Notebook: mutating a nanobody against a cyanobacterial nucleotidyltransferase

The target was a nucleotidyltransferase from Cyanobacteriota, and the sequence used may be a single domain of it. Enzymes of this broad class transfer nucleotide groups onto other molecules. The binder was a nanobody, numbered sequentially along the chain shown.

Target sequence: MKIDELLHEKREKILQIAQKHGAYNVRIFDLGVQDKPQLDEEVDFLVNLEPERSLLDQGGLLMELRDLLGCEVYVFTEAGLQEDYRDRVLKEAIPV

Starting nanobody: EVQLVESGGGLVQAGGSLRLSCVASGIDISRLIMAWYRQPPGNERDWVATIADDIAYYADSVKGRFTVSRDNAKNTLYLQMNSLEPEDTATYYCWDYQNRIWGQGTLVTVSS

Folding the sequences together gives this model.
């Protein structure tokens, strides 16, 4: 199953897991990075976190999404994006 | 400049133990999601463990045998590996999810 189809199929569950961890404005993006250890098995999420949410919530979200999707998952906040690609990712990220 | 430097690998008999270290510079690891991955000879890198704040997560293959931890005063991530098996032979890498930085790796060889 292609990643796009998997994300569409699991969309409601993804959003439910995100809400559980206080994450909203759930988006996906493609870094275009070539140094990935496992091609076609990675999903990069961009989220906002509610106030008082912490690294614990971000890590929990990452791990639950990894379990749901069966592939490598990364979860970023806007502040967590490297300066090199922050503007591009913020412009190009699309809602789940 | 952000750098991650792994150490502590070596040759160990099956059933033995090793503790790997990953010393970070240029960033404060206490505010990051960090992980250990390993690359067996001739294979892709496999996820081993992740630590976010004080909570750790483990691959099924290492659960109960490996423990990830951090020492914020030393800016160092650790992987305690117990009950090692030949299948644990790999180059072990630490990984910074936020900056997407790997270290150079440290080789662990587990003999029968």
């Amino acid at each position: 199953m292609k990643i796009d189809e998997l994300l569409h199929e699991k969309r409601e569950k993804i959003l439910q897991i995100a809400q559980k961890h206080g994450a909203y404005n759930v988006r996906i993006f493609d870094l275009g990075v070539q140094d990935k250890p496992q091609l076609d098995e990675e999903v990069d999420f961009l989220v906002n976190l509610e106030p008082e949410r912490s690294l614990l919530d971000q890590g929990g979200l990452l791990m639950e999404l990894r379990d749901l999707l069966g592939c490598e998952v990364y979860v970023f906040t806007e502040a967590g994006l490297q300066e090199d690609y922050r503007d591009r990712v913020l412009k190009e990220a699309i809602p789940v | 400049e952000v750098q991650l430097v792994e150490s502590g690998g070596g040759l160990v008999q099956a059933g033995g133990s090793l503790r790997l270290s990953c010393v970070a510079s240029g960033i404060d690891i206490s505010r990051l999601i960090m992980a250990w991955y390993r690359q067996p000879p001739g294979n892709e890198r496999d996820w081993v463990a992740t630590i976010a704040d004080d909570i750790a997560y483990y691959a099924d293959s290492v659960k109960g045998r490996f423990t990830v931890s951090r020492d914020n005063a030393k800016n160092t991530l650790y992987l305690q590996m117990n009950s090692l098996e030949p299948e644990d032979t790999a180059t072990y890498y630490c990984w910074d999810y936020q900056n997407r930085i790997w270290g150079q790796g440290t080789l662990v060889t587990v003999s029968s």

The site on the target combined a helical face (L55, L56, Q58, G59, G60, L62, M63, R66), a strand edge (E72 to F76) and nearby loops that included L31, D35, P37 and Q82. Much of it was nonpolar, with acidic E42 and D44 at one side. The starting nanobody laid I33 of CDR1 on L55 and Q58, CDR2 along L56 and M63, and CDR3 across L62, Y74, F76 and L31. Every structure and every verdict on binding below was computed by structure prediction; nothing was measured. Each step was compared with the baseline, the best design up to that point.

Step 1 was A52L/R100Y. In CDR2, A52 lay lightly against the target's L55, L56 and G59. In CDR3, R100 packed against L31 and F76 and formed salt bridges with E42 and D44. The A52L/R100Y variant's affinity for the target was estimated to be far lower than the baseline's, which stayed in place. The model gave no dependable placement for either new side chain. Leucine may have been too large for the close quarters at 52, but the mutations came together and the loss cannot be divided.

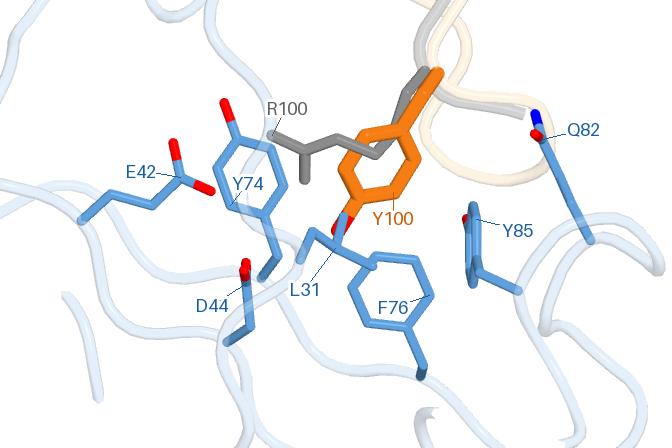
R100Y laid onto the earlier design's pose, with the old side chain gray, the new one orange, and target residues including L31, E42, D44, Y74 and F76 blue. In every panel, a dashed line is a polar contact in that particular model; the text goes by what most predictions agree on, which may be fewer bonds.

Step 2 was I55L/Y57L/N99V. I55 and Y57, both in CDR2, packed on L56 and M63 respectively, while N99 in CDR3 only brushed Q82. Entry for I55L/Y57L/N99V; relative to the baseline, predicted binding deteriorated badly, and the baseline was kept. No reliable contacts could be read for the variant. Leucine at 57 lacks tyrosine's ring and hydroxyl, which may have mattered beside M63, though three mutations were in play.

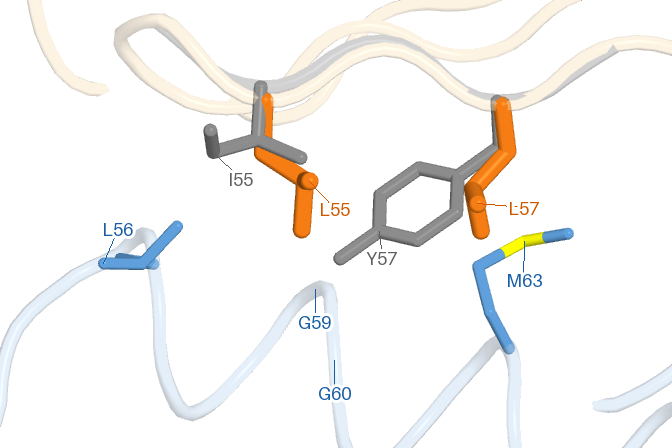
Y57L and I55L laid onto the earlier design's pose, near target residues L56, G59, G60 and M63.

Step 3 was L32G/D53F/Y97K. L32 in CDR1 made slight contact with L55, D53 in CDR2 packed on L56, and Y97 in CDR3 packed on L62 and Y74. Our model suggested that L32G/D53F/Y97K strongly hindered recognition of the target, so the baseline did not change. The variant's pose was too uncertain to interpret. A charged lysine probably suited the nonpolar L62 poorly, but the other two mutations may have contributed.

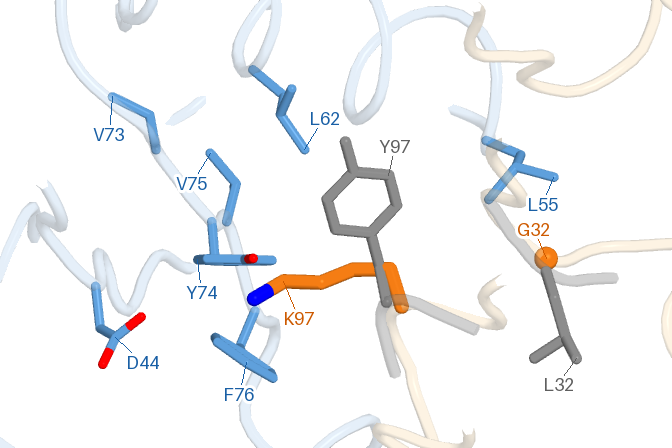
Y97K and L32G laid onto the earlier design's pose, near target residues including L55, L62, Y74 and F76.

Step 4 was R31N/A52L/Y57D. R31 in CDR1 skimmed L55, A52 sat lightly by L55, L56 and G59, and Y57 packed on M63. The predicted affinity of the R31N/A52L/Y57D variant, set against the baseline, came out far behind, and none of the three was carried forward. Their new contacts could not be placed with confidence. Aspartate would have put a negative charge beside nonpolar M63, a plausible part of the cost, though not one this step could isolate.

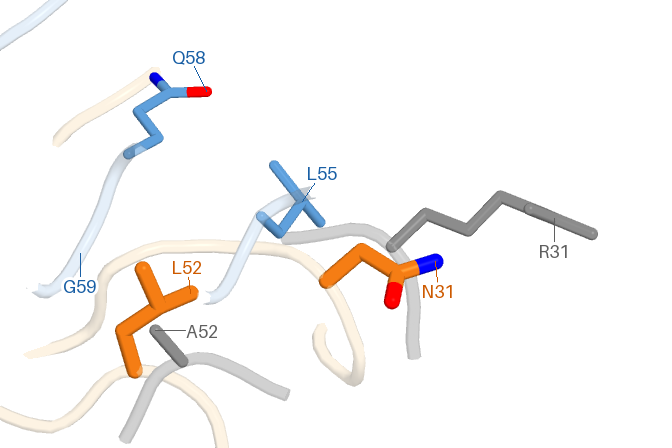
Close-up of A52L and R31N with target residues L55, Q58 and G59.

Step 5 was R31K/L32V/Q98R. R31 and L32 each made light contact with L55, and Q98 in CDR3 grazed F76 and Y85. The R31K/L32V/Q98R variant's affinity for the target was estimated to be far lower than the baseline's, and the baseline stood. Again the modelled interface was not trustworthy enough to describe. R31K kept its positive charge, whereas Q98R added one near the aromatic F76, a possible but unproven source of trouble.

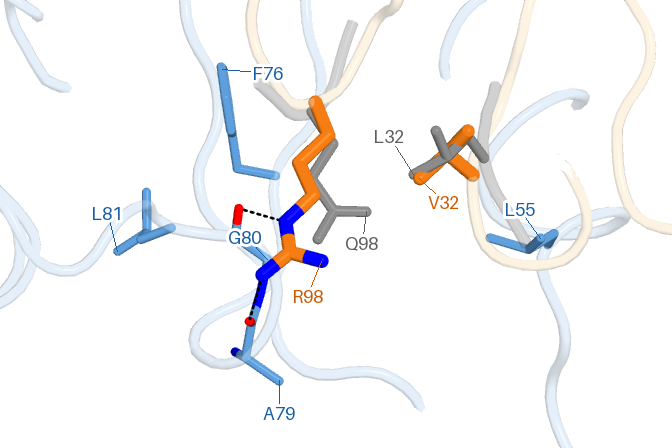
Close-up of Q98R and L32V with target residues L55, F76, A79, G80 and L81.

Step 6 was Y57K/Y97M. Y57 packed on M63, and Y97 packed on L62 and Y74. Entry for Y57K/Y97M; relative to the baseline, predicted binding deteriorated sharply, and both tyrosines were retained. Neither replacement had a dependable position. Lysine's charge may have been a poor exchange for tyrosine's ring beside M63, but the pair was not separated.

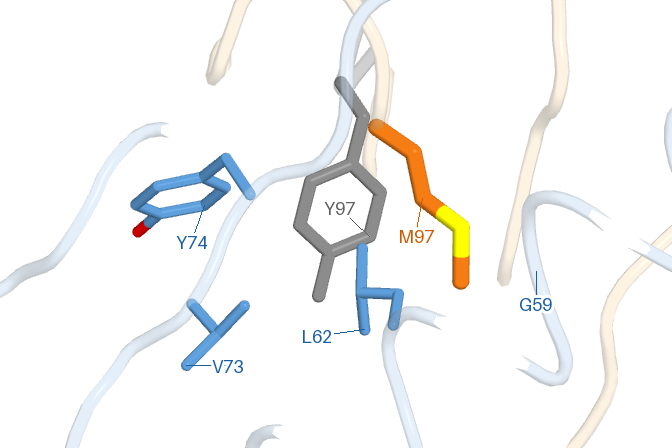
Close-up of Y97M with target residues G59, L62, V73 and Y74.

Step 7 was Y57W/Y97K/Q98A. The residues replaced were Y57 on M63, Y97 on L62 and Y74, and Q98 at the margin of F76 and Y85. Our model suggested that Y57W/Y97K/Q98A greatly hindered recognition of the target, leaving the baseline as it was. The new side chains could not be located reliably. Lysine at 97 would again have set a charge against L62, a likely handicap, with two other mutations alongside it.

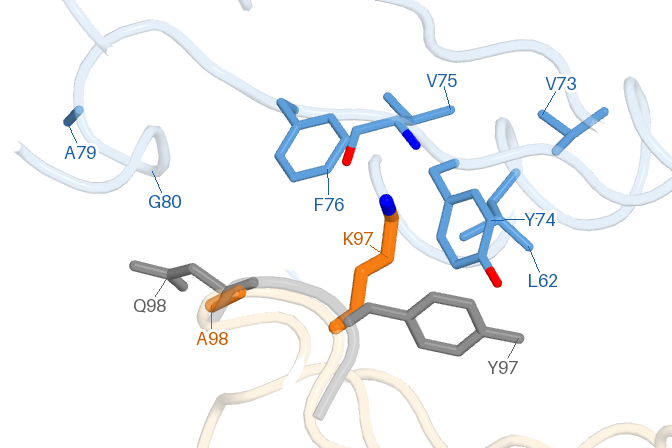
Y97K and Q98A laid onto the earlier design's pose, near target residues including L62, Y74, V75 and F76.

Step 8 was I29L alone. I29, in CDR1, had no steady contact with the target. The predicted affinity of the I29L variant, set against the baseline, came out ahead, and I29L was carried forward. L29 did not contact the target steadily either. Elsewhere, the binder's Y37 began packing on the target's P37, while R45 stopped doing so. These contacts do not clearly explain the gain; a small adjustment within the nanobody is possible.

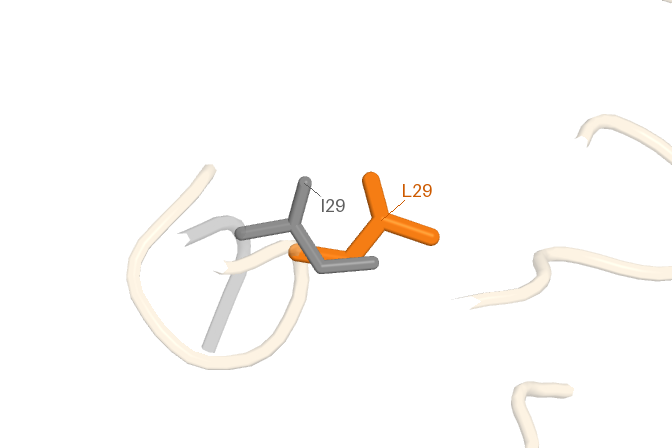
Close-up of I29L, with no target residue close enough to be drawn.

Step 9 was I55T/Y97L, made on the I29L baseline. I55 packed on L56, and Y97 on L62 and Y74. The I55T/Y97L variant's affinity for the target was estimated to be lower than the baseline's, so neither mutation was kept. Both new residues still packed on the same target residues. The binder's Y37 gained a hydrogen bond to R66 and R100 packed on F76, but Y37 and W95 both lost their packing on P37, and W47 lost its packing on R66. Those losses may have outweighed the gains.

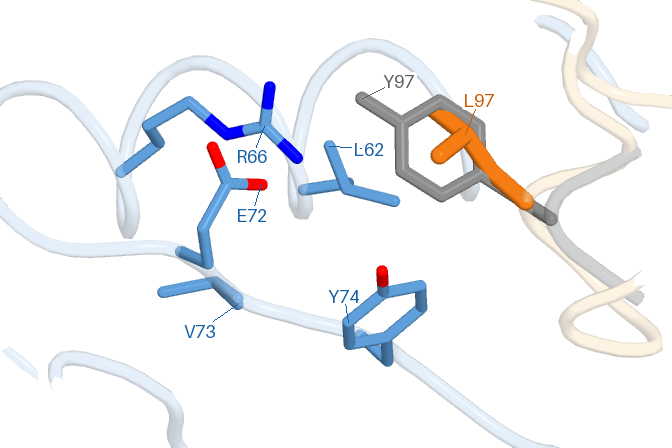
Close-up of Y97L with target residues L62, R66, E72, V73 and Y74.

Step 10 was I33L/Y97I. I33 now packed on L55, Q58, G59 and L62, and Y97 on L62 and Y74. Entry for I33L/Y97I; relative to the baseline, predicted binding deteriorated heavily, and the baseline held. I97 kept both of the old contacts, but L33 packed only on L55 and G59, and the binder's Y37 and W95 came away from P37. The reduced packing at 33 is one likely reason, though the two mutations were tested together.

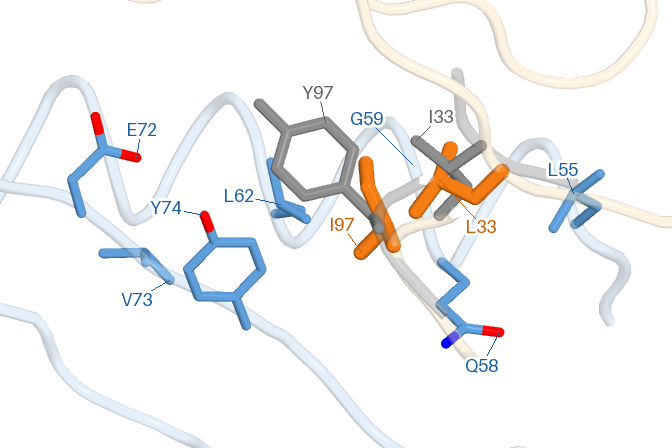
Close-up of I33L and Y97I with target residues including L55, Q58, G59, L62 and Y74.

Step 11 was S30N/I55V/R100W. S30 lightly touched L55, I55 packed on L56, and R100 packed on L31 and Y74 with salt bridges to E42 and D44. Our model suggested that S30N/I55V/R100W severely hindered recognition of the target, and the baseline was unchanged. No firm contacts emerged for the new residues. Tryptophan's bulk may have been hard to fit at 100, but the step could not single it out.

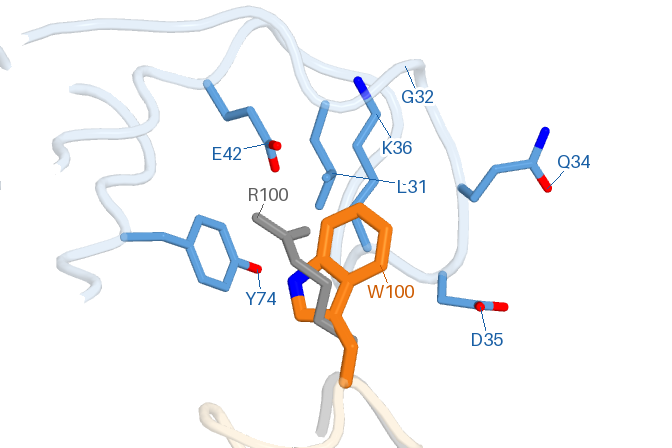
R100W laid onto the earlier design's pose, near target residues including L31, D35, E42 and Y74.

Step 12 was I33N alone, replacing the isoleucine that packed on L55, Q58, G59 and L62. The predicted affinity of the I33N variant, set against the baseline, came out far behind, so I33 stayed. The model could not settle N33 against the target. With only one mutation made, the loss belonged to this position, probably because a polar side chain suits L55 and L62 badly.

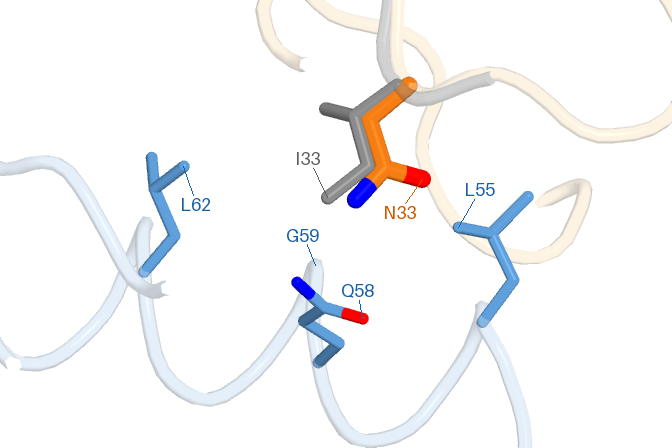
I33N laid onto the earlier design's pose, near target residues L55, Q58, G59 and L62.

Step 13 was R31K/I55A/Q98L. R31 made slight contact with L55, I55 packed on L56, and Q98 lightly touched L55, F76 and Q82. The R31K/I55A/Q98L variant's affinity for the target was estimated to be higher than the baseline's, and all three mutations were carried forward. K31 kept its light touch on L55, and A55 kept only a slight one on L56. L98 also reached Q58 and V75, where a nonpolar side chain may have helped, though the gain belongs to the set.

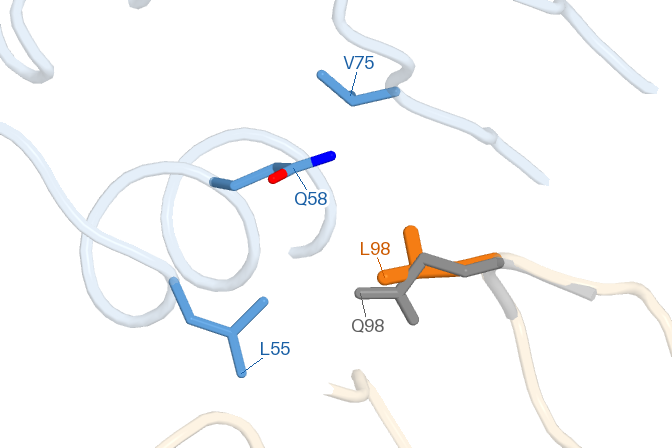
Close-up of Q98L with target residues L55, Q58 and V75.

Step 14 was Y97S/N99T. Y97 packed on L62 and Y74, and N99 lightly touched Q82. Entry for Y97S/N99T; relative to the baseline, predicted binding deteriorated drastically, and the baseline remained. S97 only grazed F76, while T99 still brushed Q82. I33 regained packing on L62 and D53 gained it on L55, but contacts from Y37 and W95 to P37 and the R45 backbone hydrogen bond to Q38 disappeared. Small, polar serine probably left L62 and Y74 poorly covered.

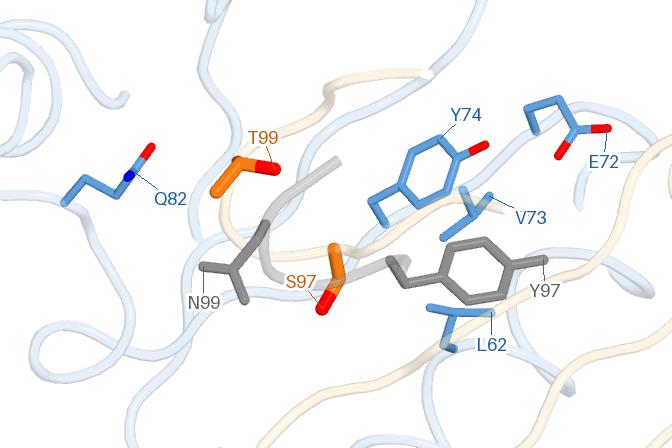
Close-up of Y97S and N99T with target residues L62, E72, V73, Y74 and Q82.

Step 15 was A55G/Y97Q/R100S. A55 touched L56 lightly, Y97 packed on L62 and Y74, and R100 packed on L31 and Y74 and bridged to E42 and D44. Our model suggested that A55G/Y97Q/R100S hindered recognition of the target by a wide margin, so none was adopted. The resulting interface was too poorly defined to read. Polar glutamine and serine probably covered the nonpolar surface less well, but the shares are unknown.

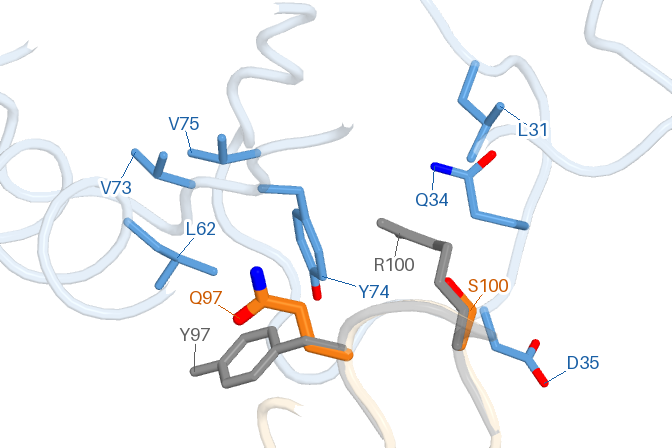
R100S and Y97Q laid onto the earlier design's pose, near target residues including L31, D35, L62 and Y74.

Step 16 was Y97M/R100I. The old residues were Y97 on L62 and Y74, and R100 on L31 and Y74 with its salt bridges to E42 and D44. The predicted affinity of the Y97M/R100I variant, set against the baseline, came out ahead, and both mutations were carried forward. M97 kept the contacts with L62 and Y74. I100 gave up the salt bridges but packed on L31, Y74 and F76. Packing from I33 to L55, Y37 to P37 and W95 to Y74 was lost. Nonpolar contact around 100 may have more than repaid the lost charge pairing, though the pair was tested only together.

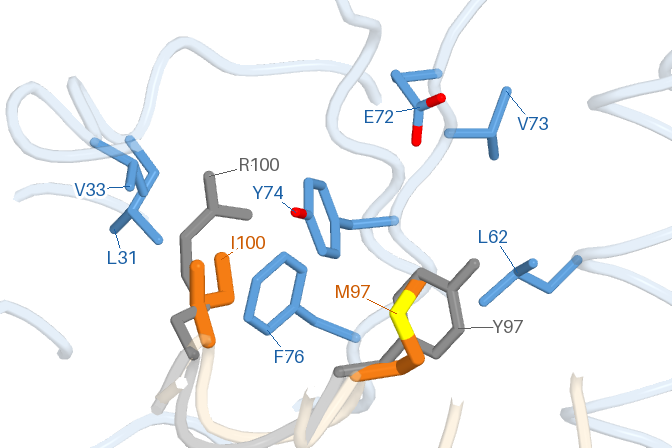
Close-up of R100I and Y97M with target residues including L31, L62, Y74 and F76.

Step 17 was I33Y alone, at a position where isoleucine now packed on Q58 and G59. The I33Y variant's affinity for the target was estimated to be far lower than the baseline's, and I33 was kept. Y33 had no dependable placement. The larger, hydroxyl-bearing ring was probably a poor fit in the space isoleucine had filled.

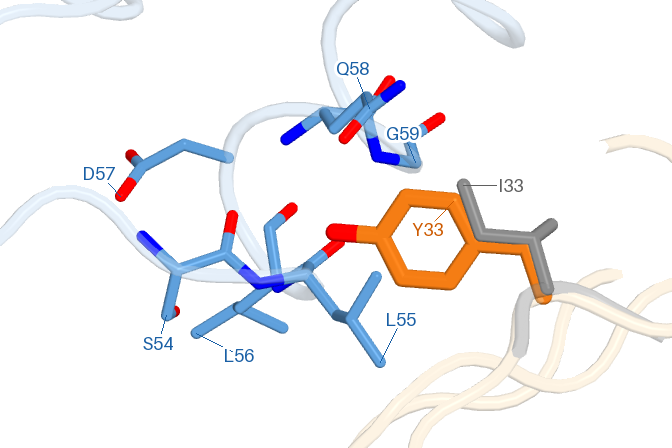
I33Y laid onto the earlier design's pose, near target residues including L55, L56, Q58 and G59.

The best design was therefore the one from step 16, carrying I29L/R31K/I55A/Y97M/Q98L/R100I. It was predicted to bind far better than the starting nanobody, with a confidently modelled interface.

Final nanobody: EVQLVESGGGLVQAGGSLRLSCVASGIDLSKLIMAWYRQPPGNERDWVATIADDAAYYADSVKGRFTVSRDNAKNTLYLQMNSLEPEDTATYYCWDMLNIIWGQGTLVTVSS

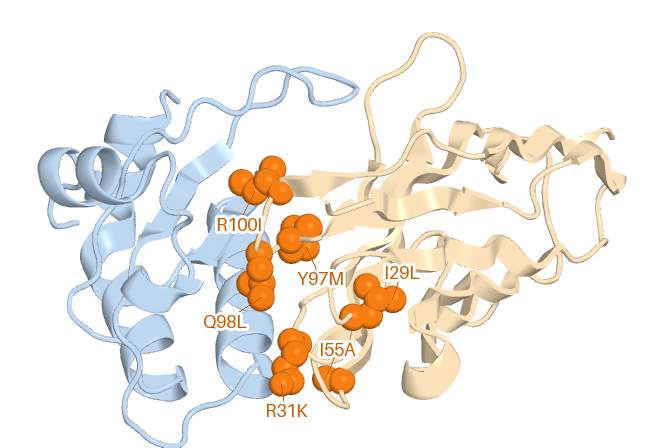
The whole final complex, with the target pale blue, the binder pale orange, and the side chains that differ from the start shown as orange spheres.

Taken together, the predictions favored a binder that covers this target's nonpolar surface with well-fitted side chains. Binder position 33 had the clearest evidence: isoleucine suited the L55, Q58 and G59 region, while asparagine and tyrosine each failed alone, and leucine failed alongside Y97I. Position 97 needed a side chain that covers L62 and Y74. Tyrosine and methionine both served, methionine in company with I100, whereas lysine, glutamine and serine appeared only in much weaker variants. Leucine and isoleucine there also fell behind, despite keeping the contacts, but always with a second mutation.

At position 100, isoleucine against L31, Y74 and F76 was favored over arginine's salt bridges when paired with M97; tyrosine, tryptophan and serine all sat in failed combinations. Y57 beside M63 was best left alone, since every combination replacing it fell far behind. Alanine was acceptable at 55 and leucine at 98, both as part of one improved set. W47 and T50 on M63, and D53 on L56, completed the final helical contacts. The predictions gave reason to avoid polar or oversized residues at 33 and charge at 97, and to be wary of enlarging A52, whose two leucine trials both failed in company.